# Fitting a nanobody to a strand-and-loop surface of ketopantoate hydroxymethyltransferase

The site on this Paenibacillaceae ketopantoate hydroxymethyltransferase poses a mixed chemical problem. Its strands and loops set a leucine among acidic, basic and neutral polar side chains, so a binder has to cover nonpolar surface while finding partners for the polar groups around it.

Target sequence: MIESTLLKELATHVNTRIAKVVLNKTYVITEFTVKQVSKSVVNLEYMIPLGSVDSVSLIELRAADGTVLTSNDVYIPLTSDTIIKQPITVKEVA

Starting nanobody: DVQLVESGGGLVQPGGSLRLSCAASESIAGIHSMAWYRQGPGEQRELVAVIFRNGGTDYADSVKGRFTISRDNAKNMVYLLMSNLRPEDTAVYYCNRDENGPWGQGTQVTVSS

Predicted starting complex, target first:
Amino acid sequence: MIESTLLKELATHVNTRIAKVVLNKTYVITEFTVKQVSKSVVNLEYMIPLGSVDSVSLIELRAADGTVLTSNDVYIPLTSDTIIKQPITVKEVA
Amino acid sequence: DVQLVESGGGLVQPGGSLRLSCAASESIAGIHSMAWYRQGPGEQRELVAVIFRNGGTDYADSVKGRFTISRDNAKNMVYLLMSNLRPEDTAVYYCNRDENGPWGQGTQVTVSS
Repeated sequence: MIESTLLKELATHVNTRIAKVVLNKTYVITEFTVKQVSKSVVNLEYMIPLGSVDSVSLIELRAADGTVLTSNDVYIPLTSDTIIKQPITVKEVA
Repeated sequence: DVQLVESGGGLVQPGGSLRLSCAASESIAGIHSMAWYRQGPGEQRELVAVIFRNGGTDYADSVKGRFTISRDNAKNMVYLLMSNLRPEDTAVYYCNRDENGPWGQGTQVTVSS
């Protein structure tokens, strides 16, 4: 059983690696309104501006060098500036 | 790893059309997105078109209305239909699932009179 201290350390590493959000492989967001670790969860919040894309079909979290770290298929038609709350839980899988 | 092989390039006159093909070694149905990129002489590689798992597409401004990306999951193929080609479309075209690499050989498109 992985102890909670190590899970928090892994989540901290994940948070450190995440540098930007890329929408539809075209629009880049580098500013997060929330980017912090609580227990084994990376808590991310960021704003998608109206006009960035017509609708969001893919959200990627990337490292600073452009390496894709996570990919999420979505469908978000943009009608206003939109806040995204994205928790990432680090956990042991049985 | 999914291997991707590009084909369909060639020499074409301005205003002409080509269809590029990207053959995948494994199923593409579960892949988040597939995209075409291009790199002209002395230039950086740029995204041309992307097709998402939900069927949505997006295009570089320079090719909107002229290029169409599509895919055939049953054949593990991704296509780029290029119409009304211009000399500035001259480049090596690459197919890729994400930007982590590796990149294939690509297929050369040359638009010249």

Every structure and binding outcome here comes from computation, and none has been measured. Numbering is sequential along each chain and follows no antibody scheme.

At the start, the binder's His32 in CDR1 and Arg53 in CDR2 share the target's Asp73, while its Phe52 lies across the target's Asn24, Ser57 and Leu58. From CDR3, Glu99 pairs with the target's Arg62. Each round edits the working design, the best so far, and is judged against it.

## Round 1: D98I/E99F

Were the binder to take on D98I/E99F, the predicted result would be a large loss of binding. In CDR3, Asp98 only grazes the target's Lys25, but Glu99 forms the salt bridge with Arg62. With both acids replaced by hydrophobic residues, the binder has no dependable placement. Lost charge pairing is a plausible cause, though neither edit can be singled out.

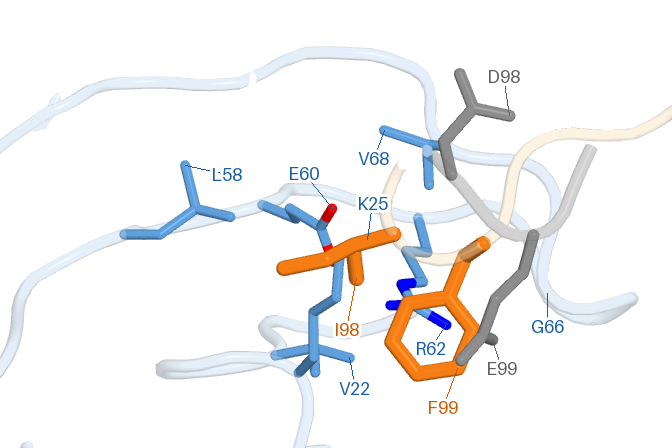
D98I/E99F overlaid on the earlier pose near the target's Lys25 and Arg62, with old side chains gray, new ones orange and target residues blue. In every panel, a dashed line is a polar contact in that particular model; only those that persist from model to model count as bonds in the text.

## Round 2: H32N

The predicted effect of H32N is that binding gets much weaker. His32 rests against the target's Leu58, Ser71 and Asp73, hydrogen bonding to the aspartate. The variant finds no reliable pose. Asparagine can also donate hydrogen bonds, but may be too small to span this patch.

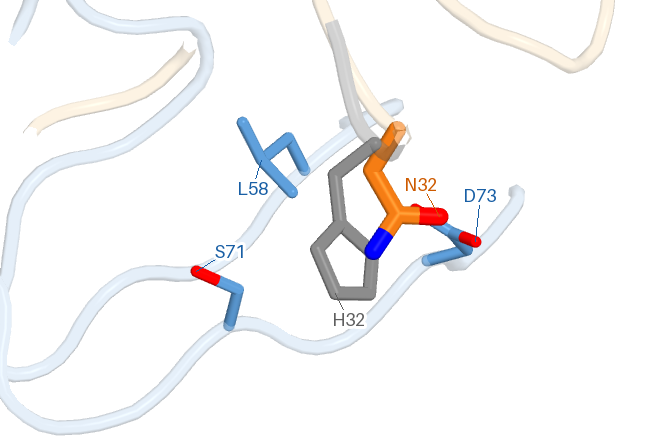
H32N overlaid on the earlier pose beside the target's Leu58, Ser71 and Asp73.

## Round 3: D98Y

Under D98Y, predicted binding is far worse. Asp98's faint contact with the target's Lys25 hardly explains why the complex becomes uncertain. The acid may help shape CDR3, or there may be no room for a ring.

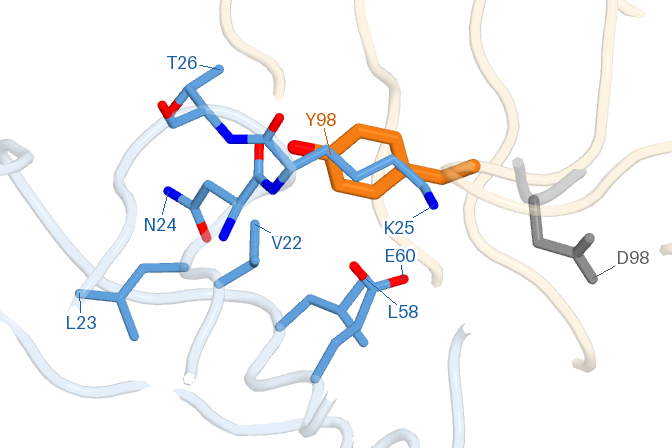
D98Y overlaid on the earlier pose near the target's Asn24, Lys25 and Glu60.

## Round 4: E99K

In the E99K variant, the modelled association is much weaker than in the working design. Lysine puts a positive charge where glutamate paired with the target's Arg62, and no clear binding mode emerges. Attraction has presumably become repulsion.

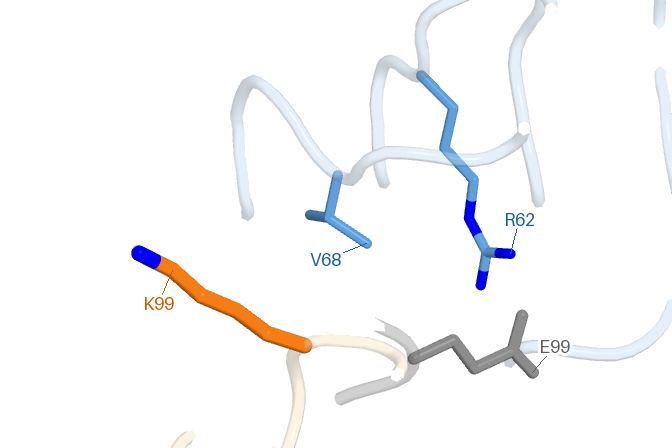
E99K overlaid on the earlier pose near the target's Arg62 and Val68.

## Round 5: S33Y

The binder bearing S33Y is predicted to hold the target better than the working design. Ser33 in CDR1 only brushes the target's Lys25 and Leu58, whereas tyrosine lies against Lys25 and hydrogen bonds to it. An aromatic ring with a polar tip suits lysine's hydrocarbon stem and charged end. That apparently outweighs the loss of the hydrogen bond from the binder's Asn100 to the target's Val68 backbone. Tyr33 is carried forward.

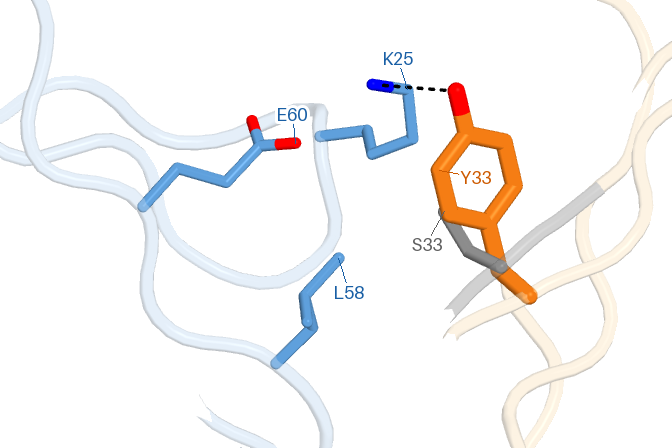
S33Y with the target's Lys25, Leu58 and Glu60.

## Round 6: Y33Q

With Y33Q, the expected result is a large loss of binding. Glutamine keeps a polar tip but lacks the flat face that Tyr33 offers the target's Lys25, and the pose becomes unreliable. Since serine was tolerated, the missing ring cannot be the whole story; a flexible amide may itself fit poorly.

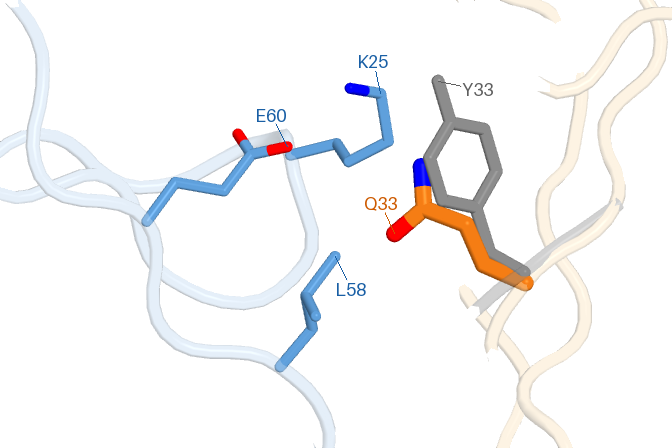
Y33Q overlaid on the earlier pose near the target's Lys25, Leu58 and Glu60.

## Round 7: Y33F/F52V

The predicted effect of Y33F/F52V is that binding gets much weaker. One edit removes the hydroxyl available to the target's Lys25, and the other removes the ring covering its Asn24, Ser57 and Leu58. No convincing complex forms, and either change could be responsible.

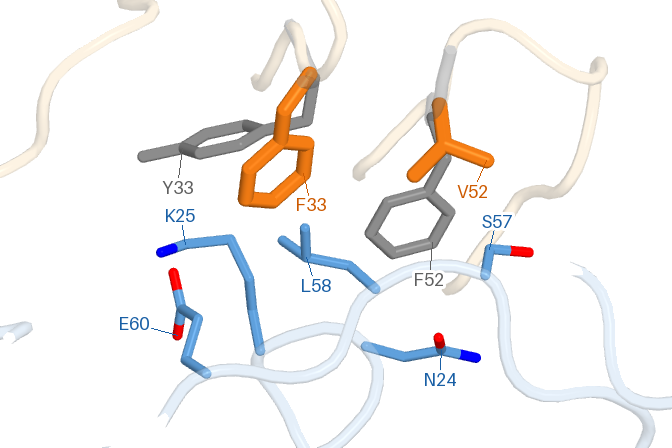
Y33F/F52V overlaid on the earlier pose near the target's Asn24, Lys25, Ser57 and Leu58.

## Round 8: H32Y/E99Y

Under H32Y/E99Y, computed binding is far worse. In the working design, Glu99 now forms salt bridges with the target's Lys25 as well as Arg62, which tyrosine cannot do. The other tyrosine brings extra bulk where His32 meets the target's Asp73. The variant has no settled position, and the two effects cannot be separated.

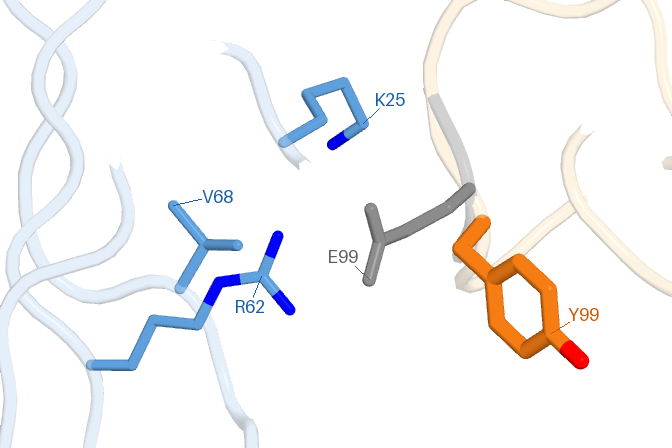
E99Y overlaid on the earlier pose near the target's Lys25, Arg62 and Val68.

## Round 9: V50I/R53Y

In the V50I/R53Y variant, the predicted hold on the target is much weaker. In CDR2, Val50 just reaches the target's Asn24 and Lys25, while Arg53 lies against Asp73 and pairs with its charge. The variant's placement is uncertain. Losing that salt bridge is the obvious suspect, but crowding by isoleucine is also possible.

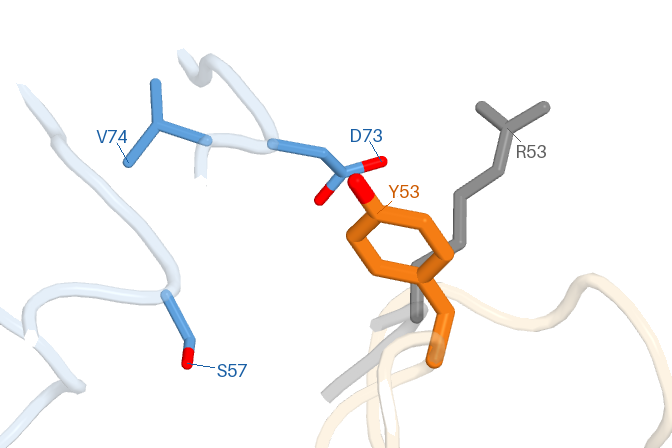
R53Y with the target's Ser57, Asp73 and Val74.

## Round 10: H32R

The binder bearing H32R is expected to stick better than the working design. Arginine keeps histidine's contacts with the target's Leu58, Ser71 and Asp73, and turns the hydrogen bond to Asp73 into a salt bridge. A long, positive side chain seems well matched to this patch.

Elsewhere, the binder's Arg53 loses its packing against Asp73 but keeps the charge pair. Framework Leu47 now meets the target's Lys25, and the binder's Asp58 settles against the target's Asn24 and Thr26, so the gain may be spread across the interface. Arg32 joins Tyr33 in the working design.

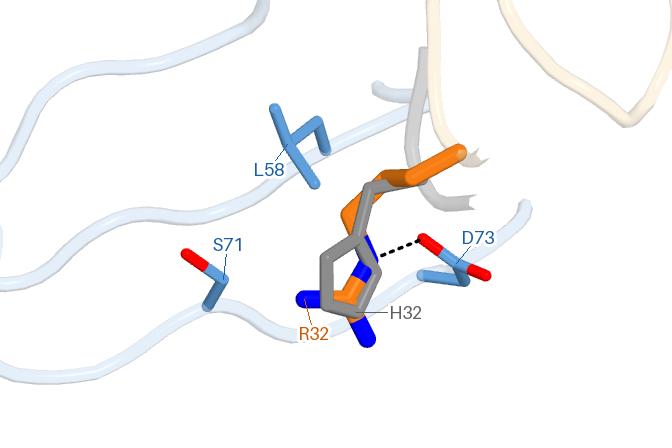
H32R with the target's Leu58, Ser71 and Asp73.

## Round 11: F52N

Were the binder to take on F52N, predicted binding would fall sharply. Phe52 covers the target's Leu58 and the adjacent Asn24 and Ser57, and with asparagine there is no trustworthy pose. A small polar amide is probably a poor substitute for that broad nonpolar surface.

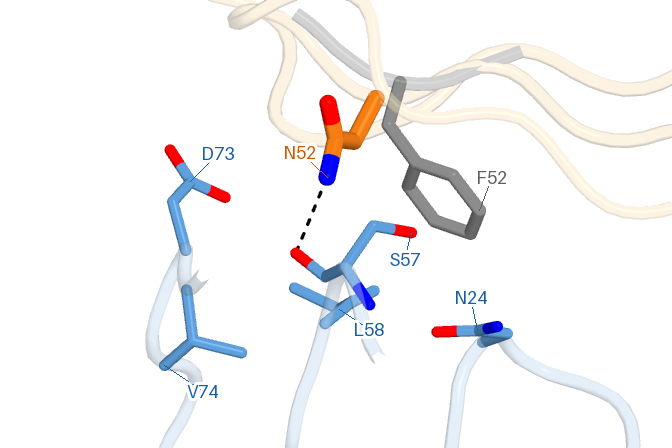
F52N with the target's Asn24, Ser57 and Leu58.

## Round 12: R32K/G56R

The expected effect of R32K/G56R is that binding gets stronger. Lys32 gives up arginine's salt bridge to the target's Asp73 and its contact with Leu58, but stays against Ser71 and Asp73 and hydrogen bonds to the Ser71 backbone. In CDR2, where Gly56 scarcely reaches the target's Ser57, arginine extends to lie against Tyr75, whose ring suits a flat, cationic group.

The binder's Tyr33 also picks up the target's Leu58, and Asn100 regains the Val68 backbone, while Asn54 loses its hydrogen bond to the Val74 backbone. Both edits are carried forward, and neither can be credited alone.

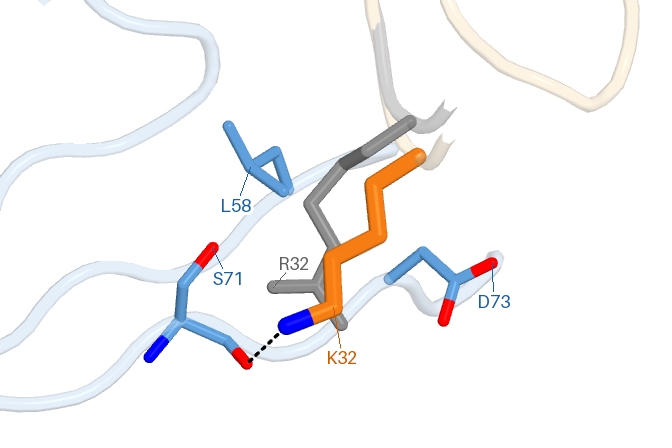
R32K with the target's Leu58, Ser71 and Asp73.

## Round 13: F52Y/N100S

Under F52Y/N100S, predicted binding is far worse. Tyr52 keeps phenylalanine's contacts and adds a hydrogen bond to the target's Asn24 backbone, but the shorter Ser100 loses the Val68 backbone and finds no lasting partner.

The binder's Lys32 gains contact with the target's Leu58 but loses its hydrogen bond to Ser71. Its Asn54 loses the bond to Ser57, and its Asp58 no longer rests against Asn24. Whichever edit drives this, the new hydrogen bond evidently does not compensate.

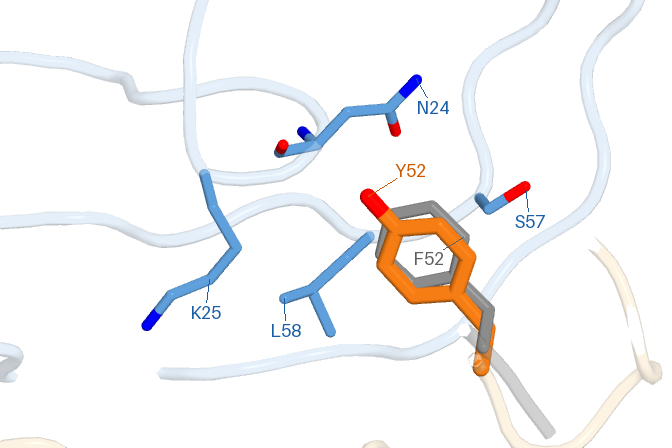
F52Y with the target's Asn24, Lys25, Ser57 and Leu58.

## Round 14: Y33R/D58E

In the Y33R/D58E variant, the modelled association is much weaker than in the working design, with no well-defined pose. Arginine replaces the ring against the target's Lys25 and Leu58, bringing like charges together. Glutamate lengthens the binder's Asp58, which hydrogen bonds to the target's Asn24 and touches Thr26. Repulsion, a poor fit or both could be at work.

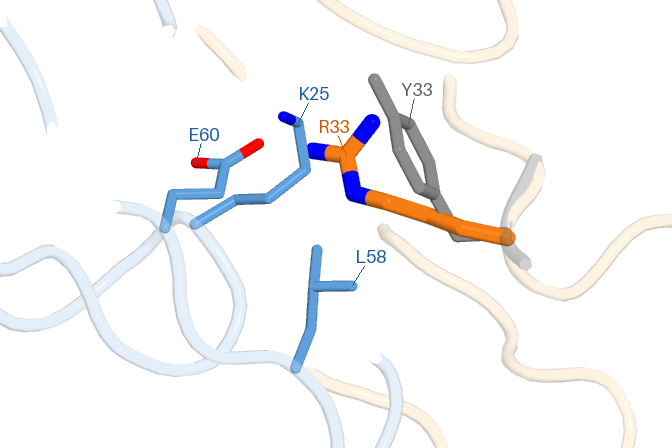
Y33R overlaid on the earlier pose near the target's Lys25, Leu58 and Glu60.

## Round 15: D58L

The binder bearing D58L is predicted to stick far less well than the working design. Leucine still touches the target's Thr26 but loses Asn24, hydrogen bond included, which suggests that this spot needs a polar partner.

The binder's Leu47 also leaves the target's Lys25, and Lys32 trades its Ser71 hydrogen bond for contact with Leu58 and Asn72. Glu99 moves away from the like charge of the target's Glu60, apparently too small a relief to matter.

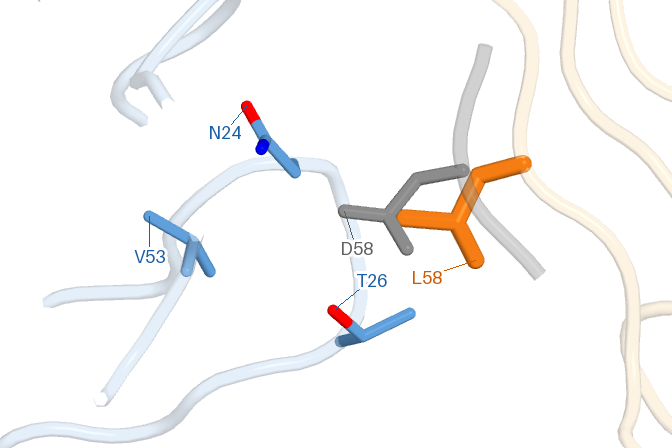
D58L with the target's Asn24, Thr26 and Val53.

## Round 16: E99L

With E99L, the expected result is a large loss of binding. Leucine removes the awkward approach to the target's Glu60, but also the salt bridges to Lys25 and Arg62, and the binder cannot be placed reliably. As with the other replacements here, the acid seems worth more than it costs.

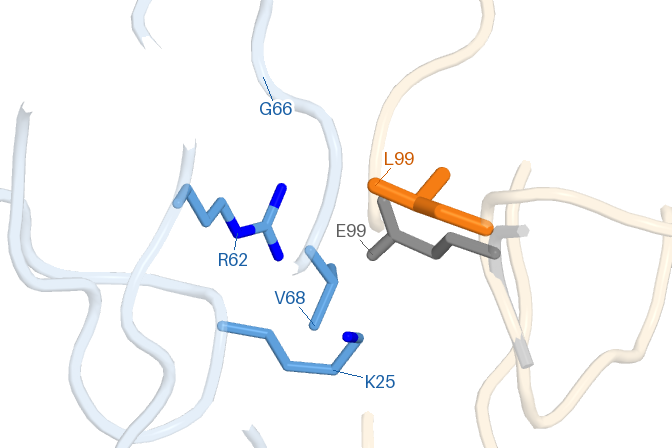
E99L overlaid on the earlier pose near the target's Lys25, Arg62 and Val68.

## The final design

The best design comes from round 12 and differs from the start by H32K/S33Y/G56R. Its interface is modelled with confidence, and its predicted binding is far better than that of the starting nanobody.

Final sequence: DVQLVESGGGLVQPGGSLRLSCAASESIAGIKYMAWYRQGPGEQRELVAVIFRNGRTDYADSVKGRFTISRDNAKNMVYLLMSNLRPEDTAVYYCNRDENGPWGQGTQVTVSS

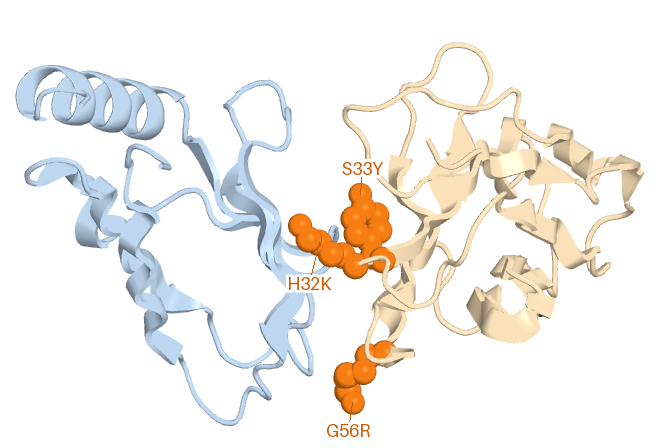
The whole final complex, with the target pale blue, the binder pale orange and side chains that differ from the start as orange spheres.

## What this target wants from a binder

The predictions favor an aromatic center ringed by matched polar groups. The binder's Tyr33 and Phe52 share the target's Leu58, and Tyr33 also engages Lys25, alongside the binder's Leu47 and Val50.

Facing the target's Ser71 and Asp73, they favor a long basic residue at binder position 32: arginine, or lysine when accompanied by Arg56 against the target's Tyr75. The binder's Arg53 supplies a salt bridge to Asp73. Facing the target's Lys25 and Arg62, they favor glutamate at position 99, despite the nearby Glu60.

The binder's Asp58 gives the target's Asn24 a polar partner. Its Asn54 and Asn100 hydrogen bond to the target's Ser57 and Val68 backbone, though neither is tested alone.

The clearest things to avoid, on these predictions, are asparagine at 32 or 52, glutamine at 33, leucine at 58, and a positive or hydrophobic residue at 99. Tyrosine at 98 also fares badly, a warning that a residue with little target contact is not necessarily free to change.